Designing a nanobody against a chromate resistance protein

Our target is a chromate resistance protein from Rhodospirillales, or possibly one domain of it. The site spans several strands and the helices and loops around them, and it mixes hydrophobic side chains and threonines with a generous supply of arginines.

The target sequence: MDASPISPESLFAATLGFPGPQILDVRPDAAFATAEHALPHALRRDPESVAAWAGKLELHRPVVACCLHGHAASQEVSAALARRGLTAHYLEGGIEGWAALGLPLAPKPGRPSVWVTRARPKVDRVACPWLLRRFVDPDARILFIAPAEVTRVAETTGGTAFDIPGAPYTHEGEGCSFDAFLTRHRPDDPALALLARIIRGADTERPGLHPAAGGLFAAALGFSALIPDDHALLRHAFPLYDALYLWCRDLQQEVHRWSPAAPG

The starting binder, a nanobody of 118 residues: QVKLEESGGGLVQAGGSLRLSCAASGSTDDLLIMGWFRQAPGKEREFVADINVDTGPTYYADSVKGRFTIYRDNYKNTVYLQMNSLKPEDTAVYYCNALGGYETRFYWGQGTQVTVSS

A model of the two together, with the target as the first chain:
């Protein structure tokens, strides 16, 4: 099965939407090692190890494989991803073609940030990774471990602990850990501020904070019970948080009216 | 997938020394830490030591500080635990452990027995 090309102009337009495509830097190791730049928000993925990482991509988002010229590596990777059922493209003309059009570049992806928290997430510990991967580090590595080990693992990995007592990102005052992430990373986003109110209501058992908090709480508990693997839980829950964010941003005024047809 | 193989366990007199080895194979490029846990009969598995496989920092359980040293051979994807001044309470099955991969998972070896006689 062949993946389709995507033009730089179409990819750029797609990156302005939410949550946007998953952009993969699949340059062979030698080319990646000497490169300075990549598309913004690119994930580094080894083109010779597709089987090791393909199953961990988000299914509800398209993927775009990028190499230097848009030739063999990106075409082969995107074809392999398409055979696995992903909506897969390769960047026409590659990173070089993108750059030649003056489209935005970023430093090539470096070492992913590491974040450490307690296993068996429900609300806060799903929402915080969601904010991280959408707005801070699309390749953030989340470690879900036993509570007693969080401080040690954060120290040994050089990562950041969250949602445990004494962590840099945790409950502060009336806020939940998501509020701490919002304040430090996106303090001026009104849609995230509204979403944070919903998350806080769900996480701190205060459903009166927003009418949607009770629904989020019920769904979060259901996901946790249904999905024992914490990383699979994130992949299944993230579309819910994407949907809630879009609702907060754009859809609150939408009215669903039923007008049954009059008989005869 | 990451496969971990331990070696070096055995019987030793109190006050003696052993060196455990753990070789990692498979998809090892994304490992973050490797280390050791132990489990004595009737007890829960407990942390012993670990090492950041890229940058080198180490962490030790209080019960082994000053007696055990963890280090790695970067060329062989192998981690060593040098155990000195061994005590009967160090008797346990010792498990190699690794943390890493694209979804950051724990990997465990099958364990190697260490027995310290008094």
């Amino acid at each position: 099965m062949d993946a389709s090309p995507i033009s730089p102009e179409s990819l750029f337009a797609a990156t302005l939407g939410f949550p946007g495509p998953q952009i993969l830097d699949v340059r062979p190791d030698a080319a990646f090692a000497t490169a300075e730049h990549a598309l913004p928000h690119a994930l580094r993925r080894d083109p010779e190890s597709v089987a090791a990482w393909a199953g961990k991509l988000e299914l509800h988002r398209p993927v775009v494989a990028c190499c230097l010229h848009g030739h063999a590596a990106s075409q082969e990777v995107s074809a392999a991803l398409a055979r696995r059922g992903l909506t897969a493209h390769y960047l026409e003309g590659g990173i070089e073609g993108w750059a030649a059009l003056g489209l935005p570049l970023a430093p090539k992806p470096g070492r992913p940030s590491v974040w450490v928290t307690r296993a068996r997430p429900k609300v806060d510990r799903v929402a915080c990774p969601w904010l991280l991967r959408r707005f801070v580090d699309p390749d953030a590595r989340i470690l879900f471990i036993a509570p007693a080990e969080v401080t040690r693992v954060a120290e040994t990995t050089g990562g950041t602990a969250f949602d445990i007592p004494g962590a840099p990102y945790t409950h502060e005052g009336e806020g939940c850990s998501f509020d701490a992430f919002l304040t430090r990373h996106r303090p001026d986003d009104p849609a995230l501020a509204l979403l944070a109110r919903i998350i806080r209501g769900a996480d701190t058992e205060r459903p009166g904070l927003h009418p949607a908090a009770g629904g989020l709480f019920a769904a979060a508990l259901g996901f946790s019970a249904l999905i024992p693997d914490d990383h699979a839980l994130l992949r299944h829950a993230f579309p819910l948080y994407d949907a809630l964010y879009l609702w907060c941003r754009d859809l609150q005024q939408e009215v669903h009216r039923w007008s049954p047809a009059a008989p005869g | 997938q990451v496969k971990l193989e331990e070696s070096g366990g055995g019987l030793v007199q109190a006050g003696g020394s052993l060196r455990l080895s753990c070789a990692a194979s498979g998809s090892t490029d994304d490992l973050l830490i490797m280390g050791w846990f132990r489990q004595a009969p009737g007890k829960e598995r407990e942390f012993v030591a670990d090492i950041n496989v890229d940058t080198g920092p180490t962490y030790y359980a209080d019960s082994v500080k000053g007696r055990f040293t963890i280090y790695r051979d970067n060329y062989k994807n192998t981690v060593y635990l040098q155990m000195n001044s061994l005590k009967p309470e160090d008797t346990a099955v010792y498990y190699c452990n690794a943390l890493g991969g694209y979804e950051t998972r724990f990997y465990w070896g099958q364990g190697t027995q260490v027995t310290v006689s008094s």

Every structure and effect we discuss is computed, with outcomes judged by interface scores, and nothing is measured by experiment. Residues are numbered sequentially along each chain, with no antibody numbering scheme.

In the starting model, the nanobody's CDR2 loop and its neighbours meet the target helix bearing Arg152, Thr156 and Thr157. CDR3 lies across the target strand from Arg141 to Ile145, reaching out to Arg45, Trp53, Lys56, His231 and Arg235 of the target. CDR1 touches both helix and strand. Each variant is built on the best design so far, which we call the template, and is compared with it.

1. We begin in CDR1 with Asp30 to Asn, and the variant is about level with the template by the score. The aspartate residue makes a backbone hydrogen bond to target Arg141, whereas the asparagine only grazes that arginine. Neither the bond nor the negative charge seems to count for much here, and we keep the starting design.

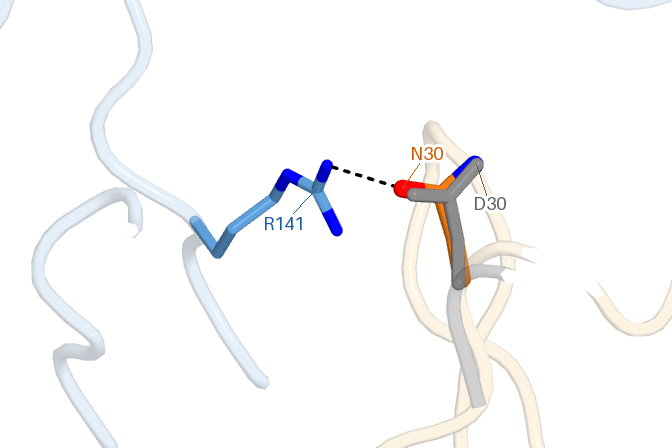
Asp30 to Asn beside target Arg141, with the old side chain in gray, the new one in orange and the target in blue. The close-ups each come from a single predicted structure, whose polar contacts are dashed; the description keeps to bonds found in a majority of the models.

2. Next door, Leu31 to Ile is superior by the score. Neither side chain has a lasting contact with the target, but CDR3 shifts. Binder Thr104 gains hydrogen bonds to target His231 and the backbone of target Phe144, and binder Tyr102 trades target Trp53 for Arg141. Binder Glu103 loses its backbone hydrogen bond to target His231, and binder Arg105 its salt bridge to target Asp229. The branched isoleucine may act indirectly, by altering how the loops sit. We carry Ile31 forward.

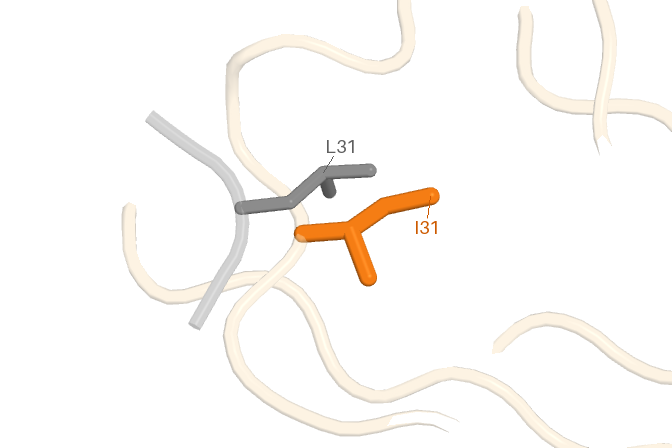
Leu31 to Ile, with no target residue near enough to be drawn.

3. In CDR2, Ile51 to His is far inferior by the score. The isoleucine only brushes target Thr156, yet with histidine the nanobody cannot be placed reliably on the target. So faint a contact does not explain this; perhaps the isoleucine supports the loop from within, where a polar ring would fit poorly.

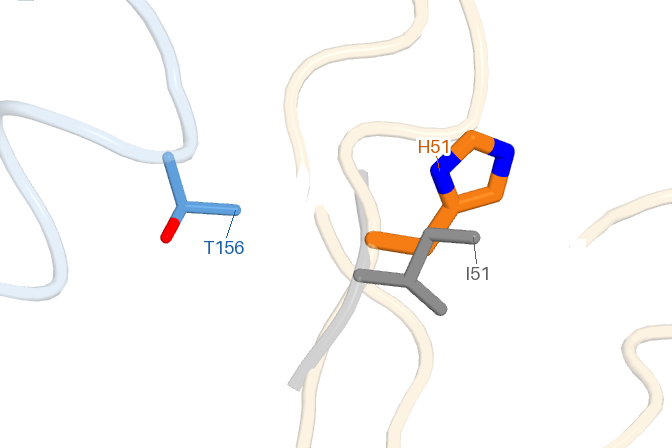
Ile51 to His, near target Thr156.

4. Replacing Asp50 with Gln gives a variant that is greatly inferior by the score. The aspartate forms a salt bridge with target Arg152, and it both rests against and hydrogen-bonds to target Thr156. With glutamine, no dependable binding arrangement is predicted. Being neutral and longer, it probably sacrifices both the charge pairing and the fit to the threonine.

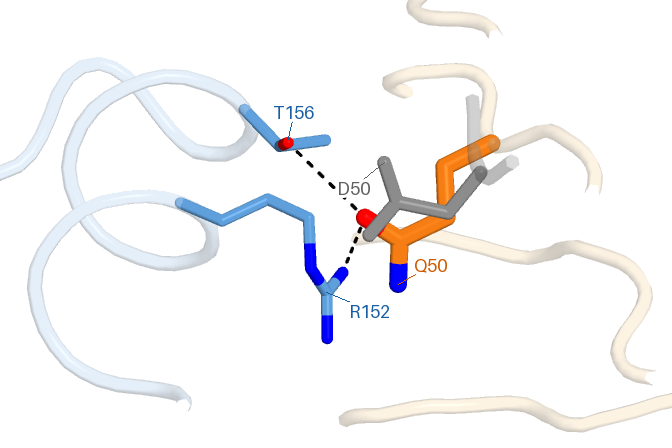
Asp50 to Gln, with target Arg152 and Thr156.

5. Now we take Tyr59 to Ser, which is inferior by the score. The tyrosine, in CDR2, lies against Arg152 and Glu155 on the target helix. Serine still touches that arginine and adds a hydrogen bond to target Thr156, but gives up the glutamate. CDR3 gains some contacts, while binder Thr104 loses the hydrogen bonds it acquired with Ile31. A new polar bond apparently does not repay the loss of a broad ring, so Tyr59 stays.

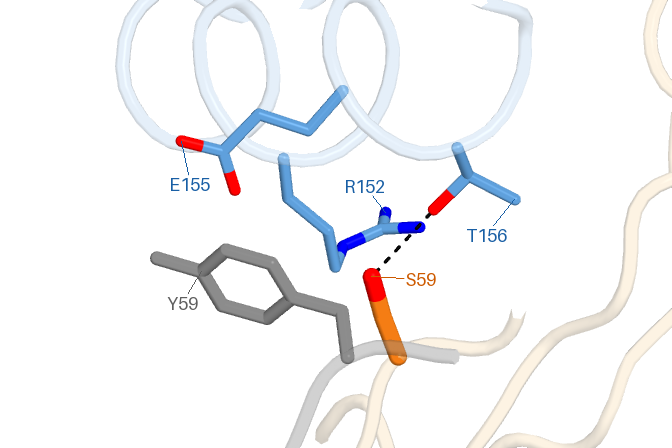
Tyr59 to Ser, facing target Arg152, Glu155 and Thr156.

6. Moving to CDR3, we find that Gly101 to Val is superior by the score. Glycine scarcely reaches target Leu143, while valine settles against it. The neighbouring binder Tyr102 also gains a hydrogen bond to target Arg45 and returns to target Trp53. The likely benefit is that a small hydrophobic side chain covers an exposed leucine and steadies a flexible loop. Val101 joins Ile31 in the template.

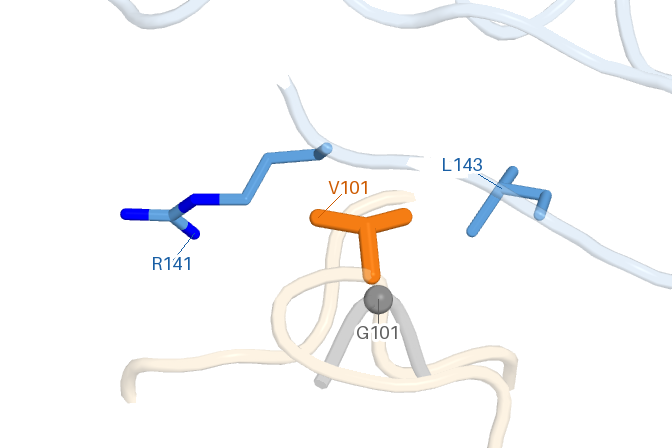
Gly101 to Val, alongside target Arg141 and Leu143.

7. With Pro57 to Val in CDR2, the variant is far inferior by the score. Proline skims target Thr156, and valine does no more than skim that residue and target Glu155. Farther away, binder Val101 moves from target Leu143 to Arg141, binder Leu99 takes over the leucine, and binder Glu103 forms a salt bridge with target Lys56. Losing proline's rigidity might shift the pose, but these mixed changes do not explain so large a drop.

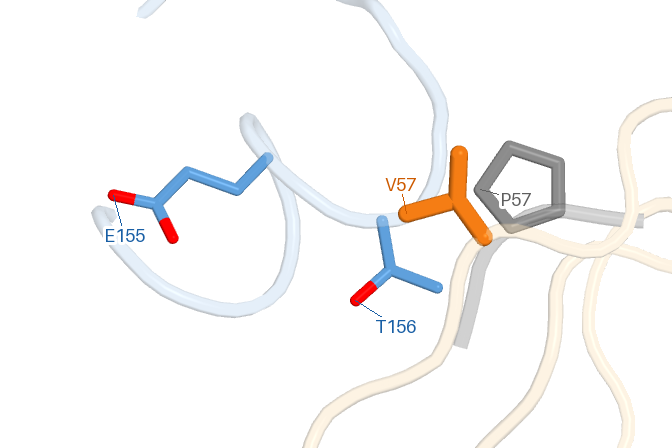
Pro57 to Val, near target Glu155 and Thr156.

8. We then try Tyr59 to His, and by the score it is inferior by a wide margin. The tyrosine's contact with target Arg152 and Glu155 gives way to a complex that cannot be modelled with confidence. A ring alone seems insufficient: histidine is smaller and more polar, and may cover these long side chains less well.

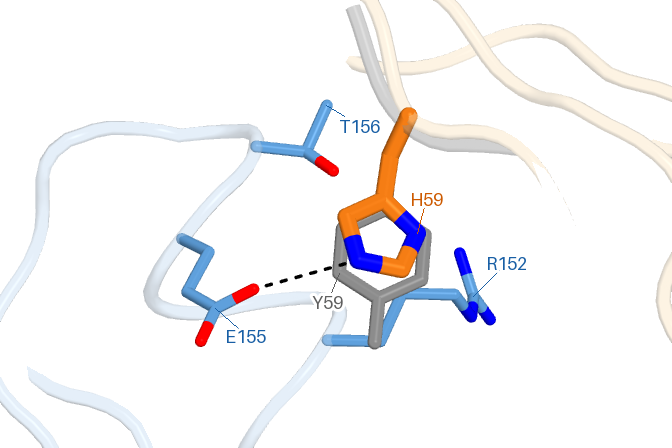
Tyr59 to His, with target Arg152, Glu155 and Thr156.

9. This variant combines Leu99 to Gly with Tyr102 to Glu, both in CDR3, and is far inferior by the score. Leu99 lightly touches target Leu143 and Val153. Tyr102 nestles among target Arg45, Trp53, Lys56 and Arg141, with a hydrogen bond to the first of them. The variant has no trustworthy placement. Glutamate might look suited to such positive surroundings, but it lacks the aromatic surface, and glycine may loosen the loop. We cannot separate the two effects.

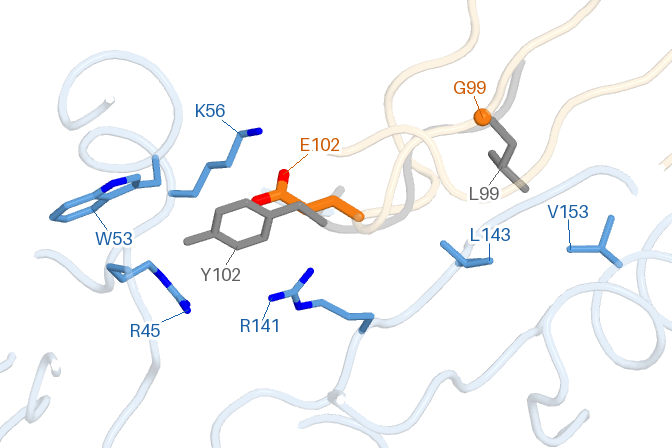
Leu99 to Gly and Tyr102 to Glu, overlaid on the template's pose, with target Arg45, Trp53, Lys56, Arg141, Leu143 and Val153.

10. Pairing Tyr59 to Glu with Leu99 to Met leaves the design markedly inferior by the score. The tyrosine that lies on target Arg152 and Glu155 is gone, as is the leucine near target Leu143 and Val153, and no convincing pose emerges. The new glutamate could be repelled by target Glu155, although the methionine may share the blame.

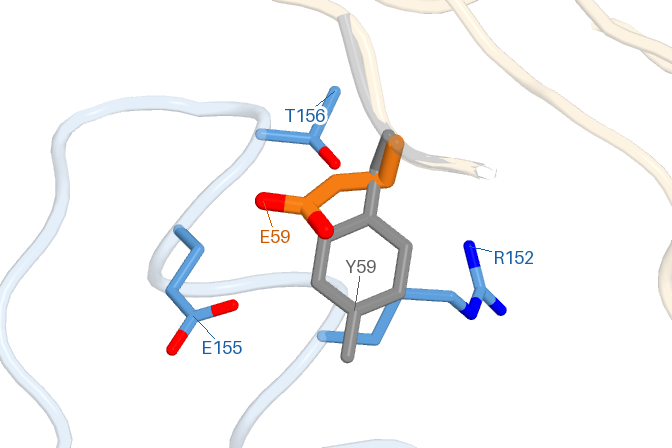
Tyr59 to Glu, beside target Arg152, Glu155 and Thr156.

11. Next come Asp30 to Tyr and Thr55 to Tyr, which together are far inferior by the score. Both original residues sit at the rim, with Asp30 just reaching target Arg141 and Thr55 just reaching target Arg111. With the tyrosines, the nanobody's position becomes uncertain. The old contacts offer little explanation, though either bulky ring might crowd its loop or the target.

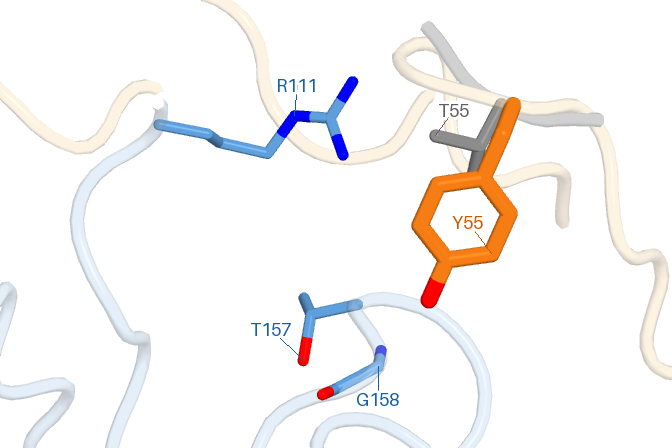
Thr55 to Tyr, overlaid on the template's pose, with target Arg111, Thr157 and Gly158.

12. When Ile33 to Phe accompanies Tyr102 to Ile, the result is greatly inferior by the score. Ile33, in CDR1, fits against target Thr156 and Thr157, while Tyr102 spans target Arg45, Trp53, Lys56 and Arg141. The variant yields no reliable complex. Phenylalanine may be too large for the threonine patch, and isoleucine supplies neither tyrosine's ring nor its hydroxyl, so either replacement could be responsible.

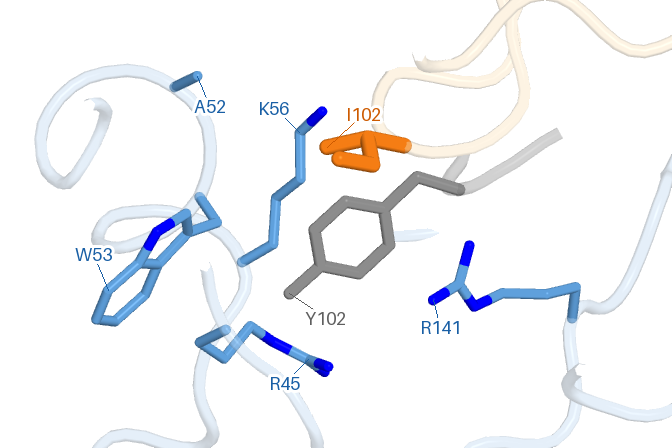
Tyr102 to Ile, overlaid on the template's pose, among target Arg45, Ala52, Trp53, Lys56 and Arg141.

13. Toward the end of CDR3, Phe106 to His is essentially tied with the template by the score. Phenylalanine rests on target Ile145, and histidine hardly meets it. That hydrophobic contact appears dispensable, but without a gain the template stays as it is.

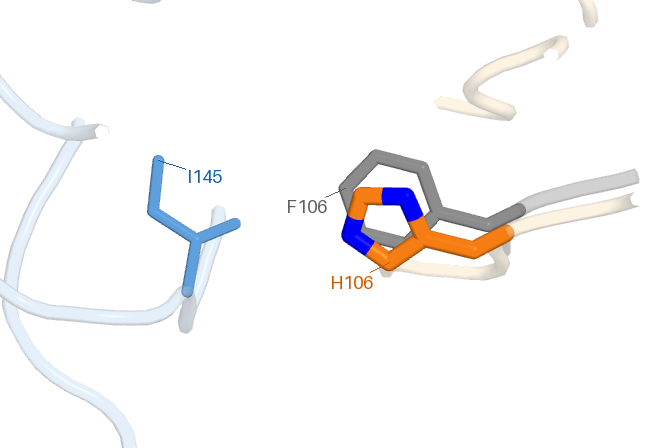
Phe106 to His, next to target Ile145.

14. We introduce Leu32 to Glu and Tyr59 to Lys, and this variant is far inferior by the score. At binder position 32, contact with target Thr157 is exchanged for a salt bridge to target Arg111. Binder Lys59 still lies along target Arg152 and forms a salt bridge with target Glu155. Notice that both new charges find partners. Exposed salt bridges compete with water, and here they plausibly return less than the leucine and tyrosine provide, though we cannot apportion the loss.

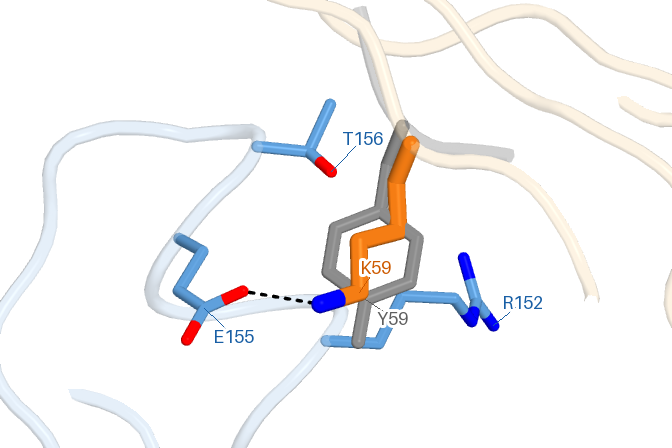
Tyr59 to Lys, facing target Arg152, Glu155 and Thr156.

15. Back in CDR2, Asn52 to Thr proves much inferior by the score. The asparagine sits against target Thr156 and hydrogen-bonds to its backbone; with threonine, the model finds no secure arrangement. A backbone partner has little freedom to move, so the shorter, branched side chain probably cannot reproduce the bond.

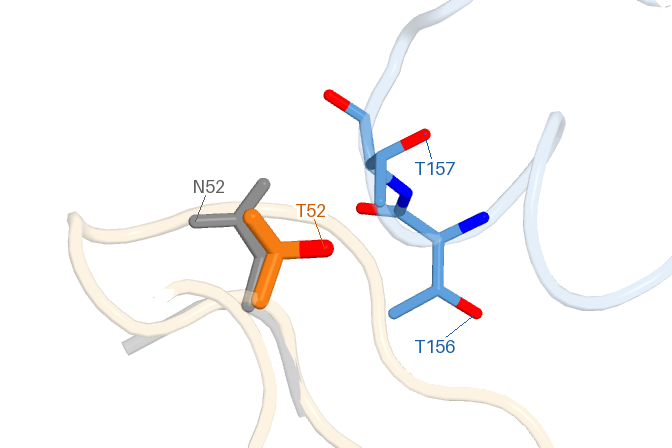
Asn52 to Thr, overlaid on the template's pose, with target Thr156 and Thr157.

16. Now Pro57 to Val and Phe106 to His come together, and the variant is superior by the score. Valine grazes target Glu155 and Thr156, where proline grazes only the threonine. Histidine largely withdraws from target Ile145, and binder Leu99 comes to rest on it. On this same template, the valine alone is far inferior and the histidine alone is neutral, so the gain belongs to the combination. Histidine may make room for Leu99, but the contacts do not explain why the replacements depend on each other. Both enter the template.

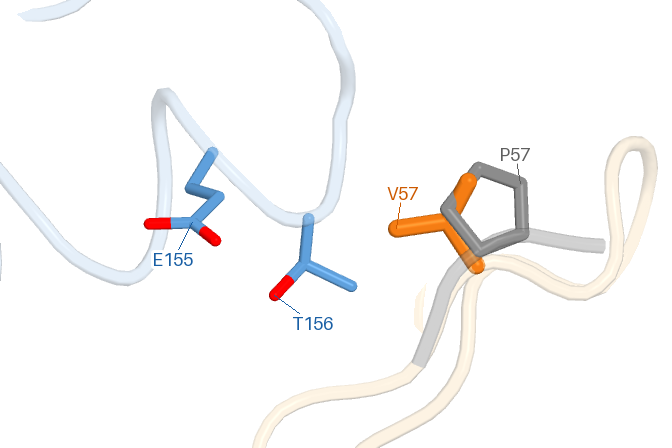
Pro57 to Val, beside target Glu155 and Thr156.

17. A charge reversal in CDR3, Glu103 to Lys, is far inferior by the score. The glutamate forms a salt bridge with target Arg235 and lies against target Lys56 and His231, despite the nearby negative charge of target Asp229. Lysine keeps only a faint touch on the histidine. Among other shifts, binder Tyr102 loses its hydrogen bond to target Arg45 and its contact with target Trp53. Pairing with the arginine seems to matter more than relieving the repulsion, and Glu103 stays.

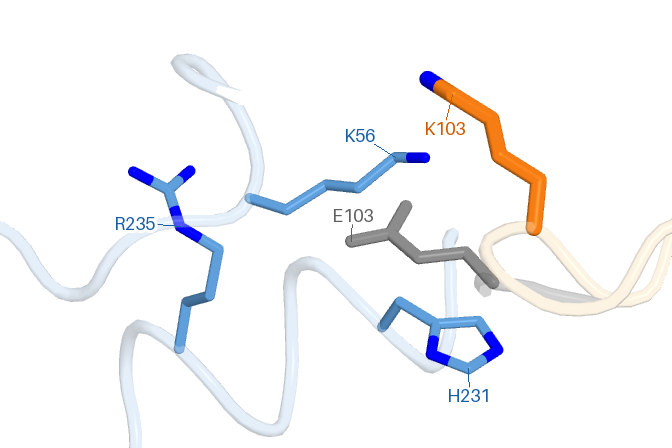
Glu103 to Lys, with target Lys56, His231 and Arg235.

The best design overall is variant 16, which carries Leu31 to Ile, Pro57 to Val, Gly101 to Val and Phe106 to His. It is far superior to the start by the score, and its interface is predicted with confidence.

Its sequence: QVKLEESGGGLVQAGGSLRLSCAASGSTDDILIMGWFRQAPGKEREFVADINVDTGVTYYADSVKGRFTIYRDNYKNTVYLQMNSLKPEDTAVYYCNALGVYETRHYWGQGTQVTVSS

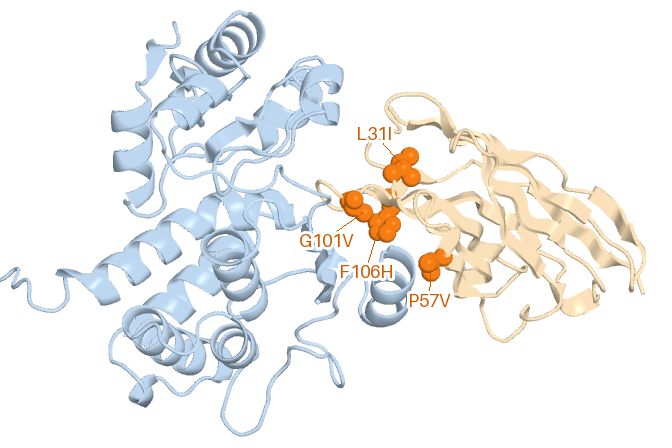
The whole final complex, with the target in pale blue, the binder in pale orange and the side chains that differ from the start as orange spheres.

So what does this target want? On its helix, the predictions favor a short acid at binder position 50 for target Arg152 and Thr156, an asparagine at 52 for that threonine's backbone, and a tyrosine at 59 across target Arg152 and Glu155. Binder Leu32, Ile33 and Phe47 add hydrophobic cover, and binder Asp54 pairs with target Arg111 nearby, although no variant tests these individually.

Along the strand and beyond, the predictions favor valine at binder position 101 on target Leu143 and an acid at 103 for target Arg235. The best model also keeps binder Tyr102 among target Trp53 and its basic neighbours, binder Leu99 on target Ile145, and binder Thr104 hydrogen-bonded to target His231 and the strand's backbone. Away from the main contacts, isoleucine is favored at binder positions 31 and 51, and Val57 only in company with His106.

The predictions argue against neutralizing binder Asp50, reversing the charge of Glu103, shortening Asn52 or trading Tyr59's broad ring for a polar contact. They also advise care with residues that hardly meet the target, since replacing them can move the computed outcome in either direction.